# Reading a Lysine-Rich Surface: A Nanobody Against an Asparagus Pectate Lyase-Like Protein

The most distinctive feature of this site is a lysine on a target loop, approached in the starting design by two binder aspartates and a histidine. Such a residue offers a positive charge at its tip and a greasy chain behind it, so it can pair with an acid or lie against a ring. Around it are more basic residues, a patch of valines and leucine, and an exposed phenylalanine.

The target is a pectate lyase superfamily domain-containing protein from *Asparagus officinalis*, and the binder is a nanobody. Structures and binding outcomes alike were computed by a model; nothing here was measured. Numbering runs sequentially along each chain.

Target sequence: MDPSKFLILSILTLLTHNCSCQSVPSHNEEGHRVVSVDDHFAKGDGATDDSKAFKKAWKETCSSSVSAVLVVPKRRRYLLEQLNFTGPCKSPVTFLIKGTLAAPLNRSEWNDKNRRLWIVFDSVRNLVVKGGGTINGNGHIWWQNSCKRNKTLPCIGAPTALTFVSCNYLRVKNLRIKDSQQFHVVVKDSREVKLSKLFIHAPEKSPNTDGIHLDHASNVVIRNCEIRTGDDCISIWTGSKNVRVHKIFCRNLETWMDPFVTQ

Starting binder sequence: QVKLEESGGGLVQAGGSLRLSCAASGSTSSITDMGWFRQAPGKEREFVADIHLEVGYKYYADSVKGRFTIYRDNYKNTVYLQMNSLKPEDTAVYYCNADDVDVWKQYWGQGTQVTVSS

Predicted starting complex, target first:
Amino acid sequence: MDPSKFLILSILTLLTHNCSCQSVPSHNEEGHRVVSVDDHFAKGDGATDDSKAFKKAWKETCSSSVSAVLVVPKRRRYLLEQLNFTGPCKSPVTFLIKGTLAAPLNRSEWNDKNRRLWIVFDSVRNLVVKGGGTINGNGHIWWQNSCKRNKTLPCIGAPTALTFVSCNYLRVKNLRIKDSQQFHVVVKDSREVKLSKLFIHAPEKSPNTDGIHLDHASNVVIRNCEIRTGDDCISIWTGSKNVRVHKIFCRNLETWMDPFVTQ
Amino acid sequence: QVKLEESGGGLVQAGGSLRLSCAASGSTSSITDMGWFRQAPGKEREFVADIHLEVGYKYYADSVKGRFTIYRDNYKNTVYLQMNSLKPEDTAVYYCNADDVDVWKQYWGQGTQVTVSS
């Protein structure tokens, strides 16, 4: 037997033994802090206002000294008023949306100070938002009362469903975002942004339901998205730069600045 | 092309235990969650348990909390349902379910029968 082959076998045995001891699955699971909105007594019944539970869960998640995951559980529907998820966070955060976030069904549940934005992430570096869940703006209560559809109504701006402001190194992926009150997704004052695998839907006749709106955003990739709304699929404002868009399905009839190739 | 194969069903007396297994094969790298549903005769299929494969977050129906435990293997291709303190009302066909990263796709197993006798 060749002595060099014996040495190789001995090294492999030691490496395999050490790897087994170091690769215990519970260590990988414990490498992240996991916080559920239900741990803060969210009801998830689609009728109870769960905003306070989400605020508390965010505070715990954002203050974690290790990477943390905030979980919105599968098969539950969370009614949320206007919420800000504000950084800086101590460590990277994943917002894992497996269930449904639903906006209020009555315009009277919105106050005049915060009615322009529904869900806001503000100053959160290295944020990941994903999970396959749904963000439902319940936008019909805003569309049927829009001054663009009923000229006897005052022109009052509807909220943007999902806003990221000053969120550098942002990844948003694998979500259903539907029936926004106005814009579905706004990315503002942010750099190093990846948006992917988003399904964004609202009725063709819904007013001002832009899919994705970029405002002073740089180094942005948008890919593998399906956008079917009543307004622009992707709208890029002055101050945004180095924006790459590809593999986008867009069925918008009112798009300006549309970079899409129909497939 | 994901295939889910359940095993571990059978007959057990009330108060007993069973462990169900569900192995995923094929294009499994796209699976995000695996879990279990059940359907008793004449009733609608109902949720039992779910685990997020990457994060490990577990979720249970109220009717099984404290009695059932879902967990996954080291390679995230197999999930288990440990069913303790079984009751006659737990009698059902248990189906493995998996969610794909593509929000339009789910996968279902063929089911395994669990029967709990008095």

The lysine is target Lys98. In the starting model, binder Asp33 (CDR1) and Asp50 (CDR2) formed salt bridges with it, and His52 (CDR2) lay against it and Leu96. Val55 and Tyr57 covered the target's valine patch, while Trp104 (CDR3) rested on Phe199.

## Trial 1: p.Asn97His/p.Asp102Glu

After p.Asn97His/p.Asp102Glu, the affinity for the target was predicted to be higher. Both positions lie in CDR3. Residue 97 made only slight contact with target Lys74, as asparagine and as histidine alike. Asp102 had no steady partner, whereas Glu102 formed salt bridges with Lys173 and Lys197, and its backbone hydrogen-bonded to Lys197. Glutamate's longer acidic side chain probably suits these lysines, but the pose also shifted and the pair was not separated. Both replacements were carried forward.

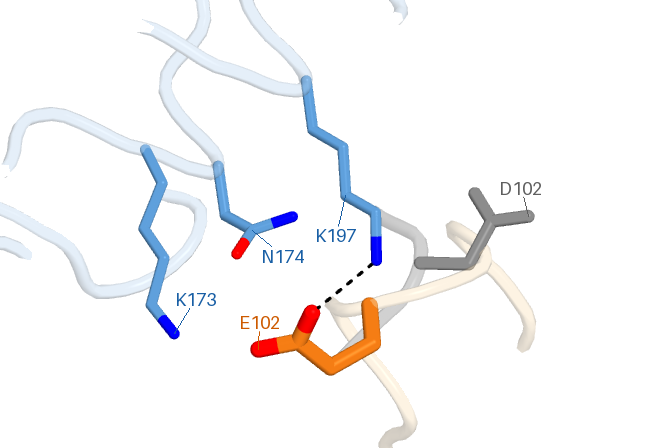
Close-up of p.Asp102Glu near target Lys173, Asn174 and Lys197, with the old side chain in gray, the new one in orange and the target's residues in blue. In every panel, a dashed line is a polar contact in that particular model; the text follows the consensus of the predictions, so the two can differ.

## Trial 2: p.Thr32Ile/p.Glu54Ala

Replacement set p.Thr32Ile/p.Glu54Ala; predicted standing against the running best: it underperformed by a wide margin. Thr32, in CDR1, had no steady target contact. Glu54, in CDR2, had formed a salt bridge with target Lys130, which alanine, being uncharged, cannot form. That loss is a likely contributor, though the two replacements were never tested apart. The variant's own pose was too uncertain to read new contacts from. The running best was unchanged.

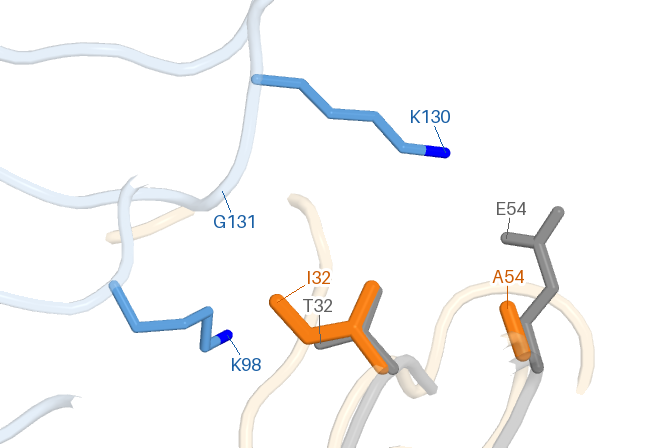
Close-up of p.Thr32Ile/p.Glu54Ala, laid onto the earlier design's pose, near target Lys98, Lys130 and Gly131.

## Trial 3: p.Glu102Ser

The consequence of p.Glu102Ser was preserved binding, as predicted: the variant was about level with the running best. Glu102 had bridged target Lys173 and Lys197; Ser102, short and uncharged, only grazed Asn174 and Lys197. The pose shifted as well. The contacts do not explain why losing two salt bridges cost so little. With no clear gain, Glu102 stayed in the running best.

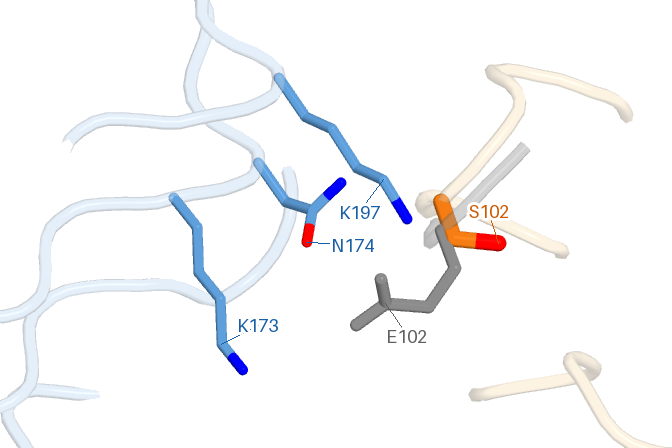
Close-up of p.Glu102Ser near target Lys173, Asn174 and Lys197.

## Trial 4: p.Tyr57Phe/p.Lys58Arg

After p.Tyr57Phe/p.Lys58Arg, the affinity for the target was predicted to be lower. Tyr57, in CDR2, had hydrogen-bonded to target Ser36 and packed against Ser36 and Val71. Phe57 kept the ring, which now also met Val34 and Pro73, but lost the hydroxyl and its hydrogen bond. Neighboring Lys58 had no steady contact, while Arg58 gained a salt bridge with target Glu29. The lost hydrogen bond may have outweighed these gains, but the trial cannot assign the cost to either replacement. Neither was carried forward.

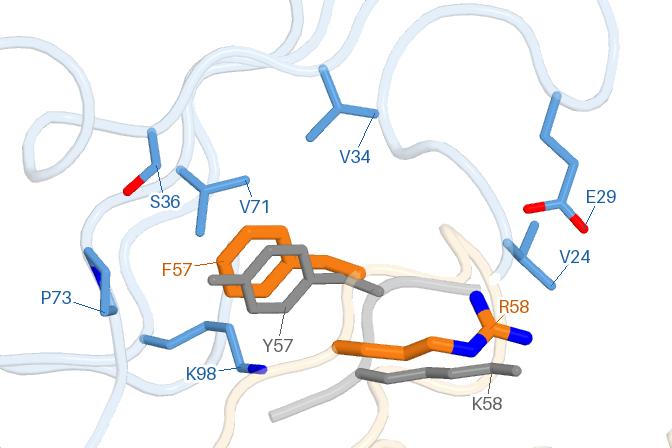
Close-up of p.Tyr57Phe/p.Lys58Arg near target Glu29, Val34, Ser36 and Val71.

## Trial 5: p.Val55Thr/p.Val101Trp

Replacement set p.Val55Thr/p.Val101Trp; predicted standing against the running best: it fell far behind. Val55, in CDR2, had packed on target Val34 and Val69. Val101, in CDR3, had packed on Gly132 and Asn174, with a backbone hydrogen bond to Asn174. Threonine brings polarity to a greasy patch and tryptophan brings bulk to a close contact; either could plausibly hurt, and the pair does not show which did. No reliable pose was available for the variant. The running best stood.

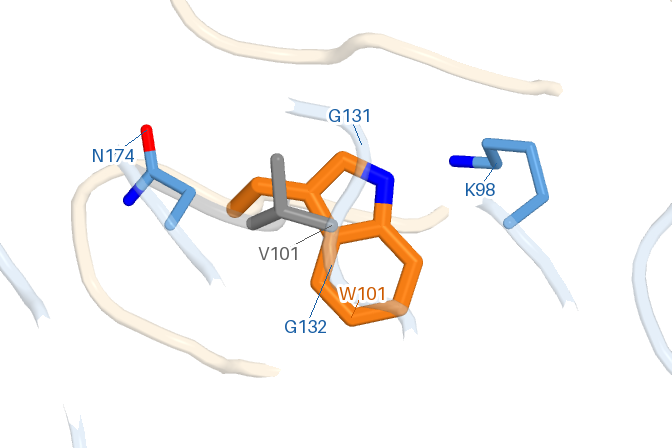
Close-up of p.Val101Trp, laid onto the earlier design's pose, near target Gly131, Gly132 and Asn174.

## Trial 6: p.His52Asp

The consequence of p.His52Asp was much weaker binding, by prediction. His52, in CDR2, had rested against target Leu96. Aspartate might look attractive so close to Lys98, yet it replaces a ring with a small charged group, which is probably a poor partner for leucine. The model could not place the variant confidently, so its actual contacts remain unknown. His52 was retained.

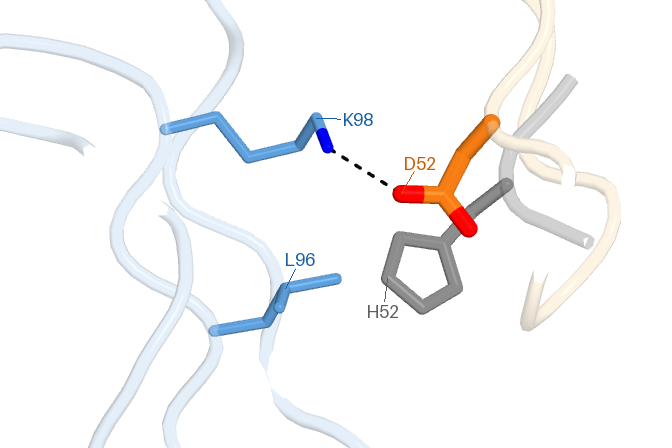
Close-up of p.His52Asp near target Leu96 and Lys98.

## Trial 7: p.His52Phe

After p.His52Phe, the affinity for the target was predicted to be higher. The histidine had packed on target Leu96; in a shifted pose, the phenylalanine packed on Lys98 instead. Elsewhere, binder Asp33 gained a salt bridge with Lys74, and Val101 gained packing on Gly131. A greasy aromatic ring seems to suit this position, where it can lie along the carbon chain of a lysine. Phe52 joined His97 and Glu102 in the running best.

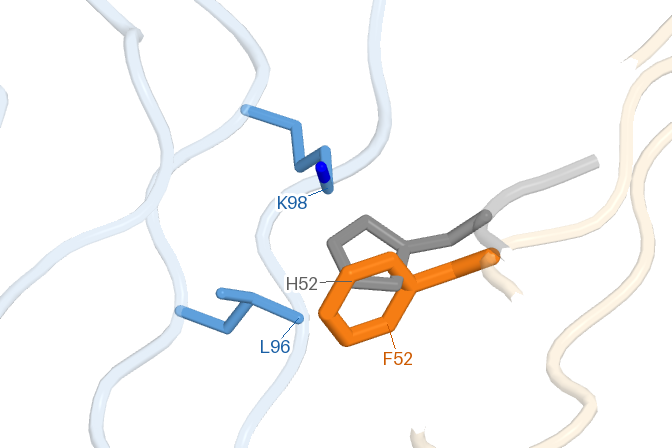
Close-up of p.His52Phe near target Leu96 and Lys98.

## Trial 8: p.Glu102Asp

Replacement p.Glu102Asp; predicted standing against the running best: it underperformed. This restored the starting residue in the newer background. Glu102's salt bridges with target Lys173 and Lys197 disappeared, leaving Asp102 in slight contact with Asn174 and Lys197. The pose shifted, and Val101 lost its packing on Gly131. Aspartate keeps the charge but is shorter, which may explain the lost bridges. Reach cannot be the whole account, since serine had matched glutamate in the earlier background. Glu102 remained.

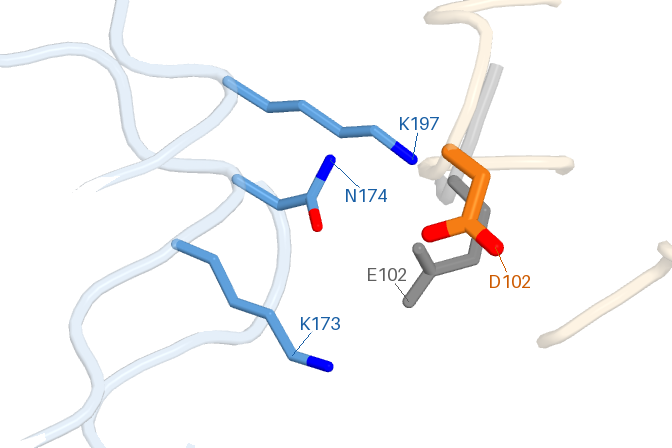
Close-up of p.Glu102Asp near target Lys173, Asn174 and Lys197.

## Trial 9: p.Tyr57Phe/p.Tyr59Arg

The consequence of p.Tyr57Phe/p.Tyr59Arg was much weaker binding, by prediction. Tyr57 had packed on target Val34, Ser36 and Val71 and hydrogen-bonded to Ser36; Tyr59, also in CDR2, had packed on Lys74. Phenylalanine cannot supply the hydroxyl, and arginine adds positive charge beside a lysine, so repulsion is a reasonable suspicion. The effects were not separated, and the variant's pose was not dependable. Both tyrosines were kept.

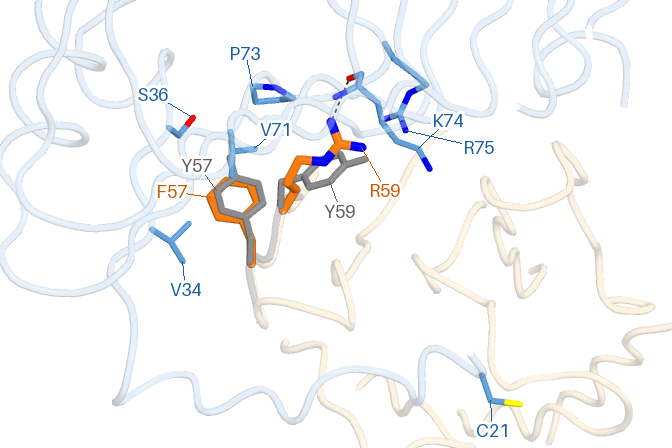
Close-up of p.Tyr57Phe/p.Tyr59Arg near target Val34, Ser36, Val71 and Lys74.

## Trial 10: p.Val55Ile

After p.Val55Ile, the affinity for the target was predicted to be lower. Both side chains packed on target Val69, so the local contact survived. The pose shifted, however: binder Tyr57 lost its packing on, and hydrogen bond to, Ser36, and Val101 lost its packing on Gly131. Isoleucine's slightly greater size may have disturbed the fit around it. Val55 stayed in the running best.

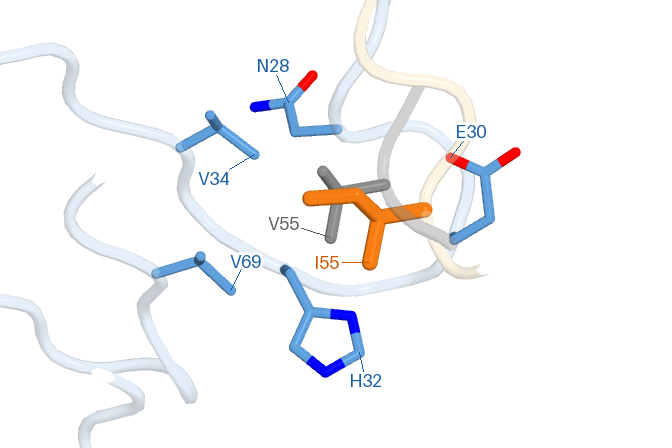
Close-up of p.Val55Ile near target His32, Val34 and Val69.

## Trial 11: p.Asp33Gln

Replacement p.Asp33Gln; predicted standing against the running best: it was far worse. Asp33, in CDR1, had formed salt bridges with target Lys74 and Lys98. Glutamine is polar but neutral, so it cannot replace them, and the lost charge is the likeliest reason for the decline. The variant's pose was too uncertain to show what glutamine touched. Asp33 was retained.

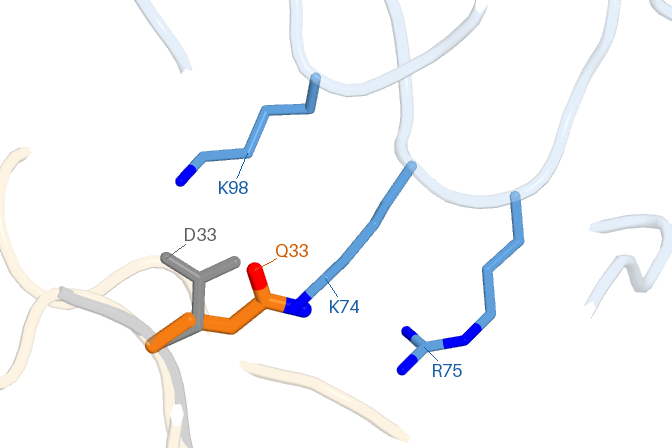
Close-up of p.Asp33Gln, laid onto the earlier design's pose, near target Lys74, Arg75 and Lys98.

## Trial 12: p.Ile31Glu

The consequence of p.Ile31Glu was much stronger binding, by prediction. Ile31, in CDR1, had no steady target contact. Glu31 formed salt bridges with target Lys130 and Lys173 and packed on Lys130. In the shifted pose, Val55 gained packing on Leu96, and Glu102 and Trp104 gained hydrogen bonds to Asn174, while Val101 lost its packing on Gly132 and its backbone hydrogen bond to Asn174. An acid placed between two lysines is the most likely source of the gain. Glu31 entered the running best.

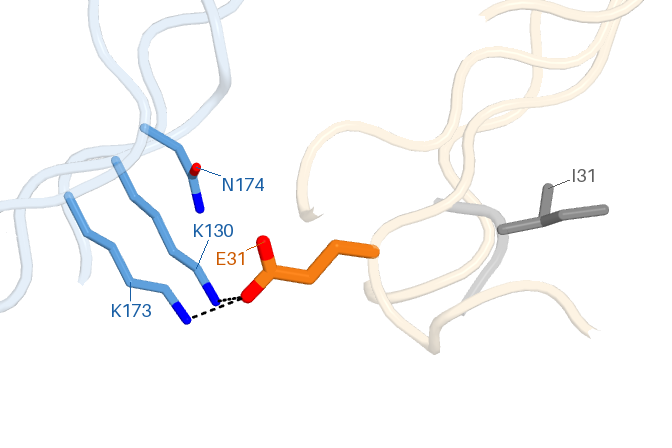
Close-up of p.Ile31Glu near target Lys130, Lys173 and Asn174.

## Trial 13: p.Asp33Glu

After p.Asp33Glu, the affinity for the target was predicted to be lower. Glu33 kept the salt bridges with target Lys74 and Lys98 and added packing on Lys98. Yet the pose shifted: Asp50 lost its bridge to Lys74, and Phe52 exchanged packing on Val71 and Lys74 for packing on Leu96. Val55 gained Val34, and Tyr59 gained a hydrogen bond to Arg76. The longer acid may have upset its neighbors, although this mixed set of changes does not settle the matter. Asp33 was kept.

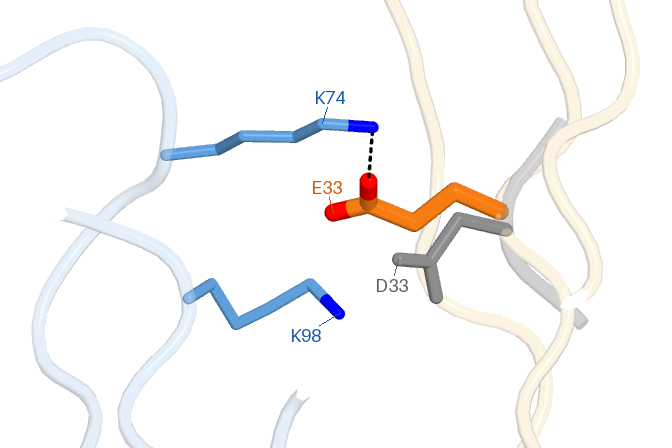
Close-up of p.Asp33Glu near target Lys74 and Lys98.

## Trial 14: p.Trp104His

Replacement p.Trp104His; predicted standing against the running best: it underperformed. Trp104, in CDR3, had packed on target Gly132, Asn174, Leu175, Arg176 and Phe199 and hydrogen-bonded to Asn174. His104 kept the hydrogen bond but none of the packing. The smaller, more polar ring probably covers this surface less well. Trp104 was retained.

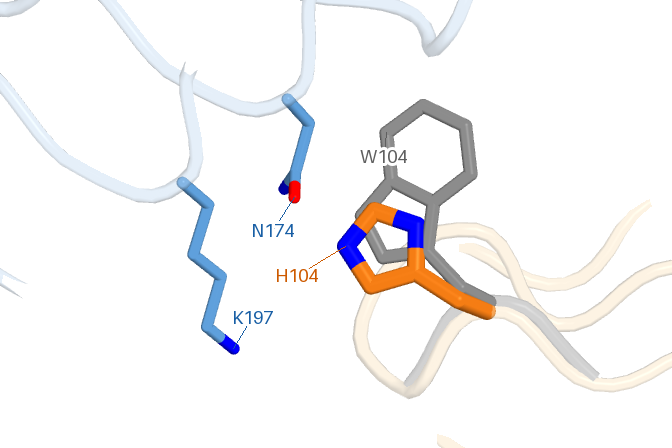
Close-up of p.Trp104His near target Asn174 and Lys197.

## The Resulting Design

The overall best was the design from Trial 12, carrying p.Ile31Glu, p.His52Phe, p.Asn97His and p.Asp102Glu. It was predicted to bind far better than the starting binder, with a confidently modelled interface.

Final binder sequence: QVKLEESGGGLVQAGGSLRLSCAASGSTSSETDMGWFRQAPGKEREFVADIFLEVGYKYYADSVKGRFTIYRDNYKNTVYLQMNSLKPEDTAVYYCHADDVEVWKQYWGQGTQVTVSS

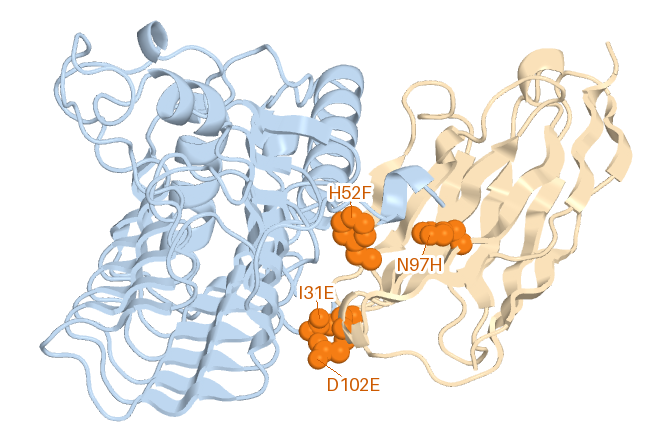
The whole final complex, with the target in pale blue, the binder in pale orange and the side chains that differ from the start as orange spheres.

## What This Target Wants from a Binder

The predictions favor acids placed precisely among the target's lysines. Position 31 wants glutamate, facing Lys130 and Lys173. Position 33 wants aspartate, facing Lys74 and Lys98: neutral glutamine was far worse, and even glutamate was worse. Glu54, which pairs with Lys130, is best kept, though its loss was tested only alongside another replacement. At position 102, glutamate was favored over aspartate, but serine's earlier parity advises caution about how much its salt bridges contribute.

Between the charges, the surface wants well-fitted greasy and aromatic groups. Position 52 favors phenylalanine over histidine and strongly disfavors aspartate, so a nearby lysine does not always call for an acid. Position 55 favors valine over the larger isoleucine; threonine failed there only in combination. Position 104 wants tryptophan's broad ring across Leu175, Arg176 and Phe199.

Tyr57 is worth keeping for its ring and its hydrogen bond to Ser36, though its replacement was never isolated. The same doubt covers arginine at 59 and tryptophan at 101, both best avoided for now. The contribution of His97 is unresolved. Overall, the predictions favor matching charge, size and polarity at each position, and warn against adding positive charge, bulk or length where the fit is already close.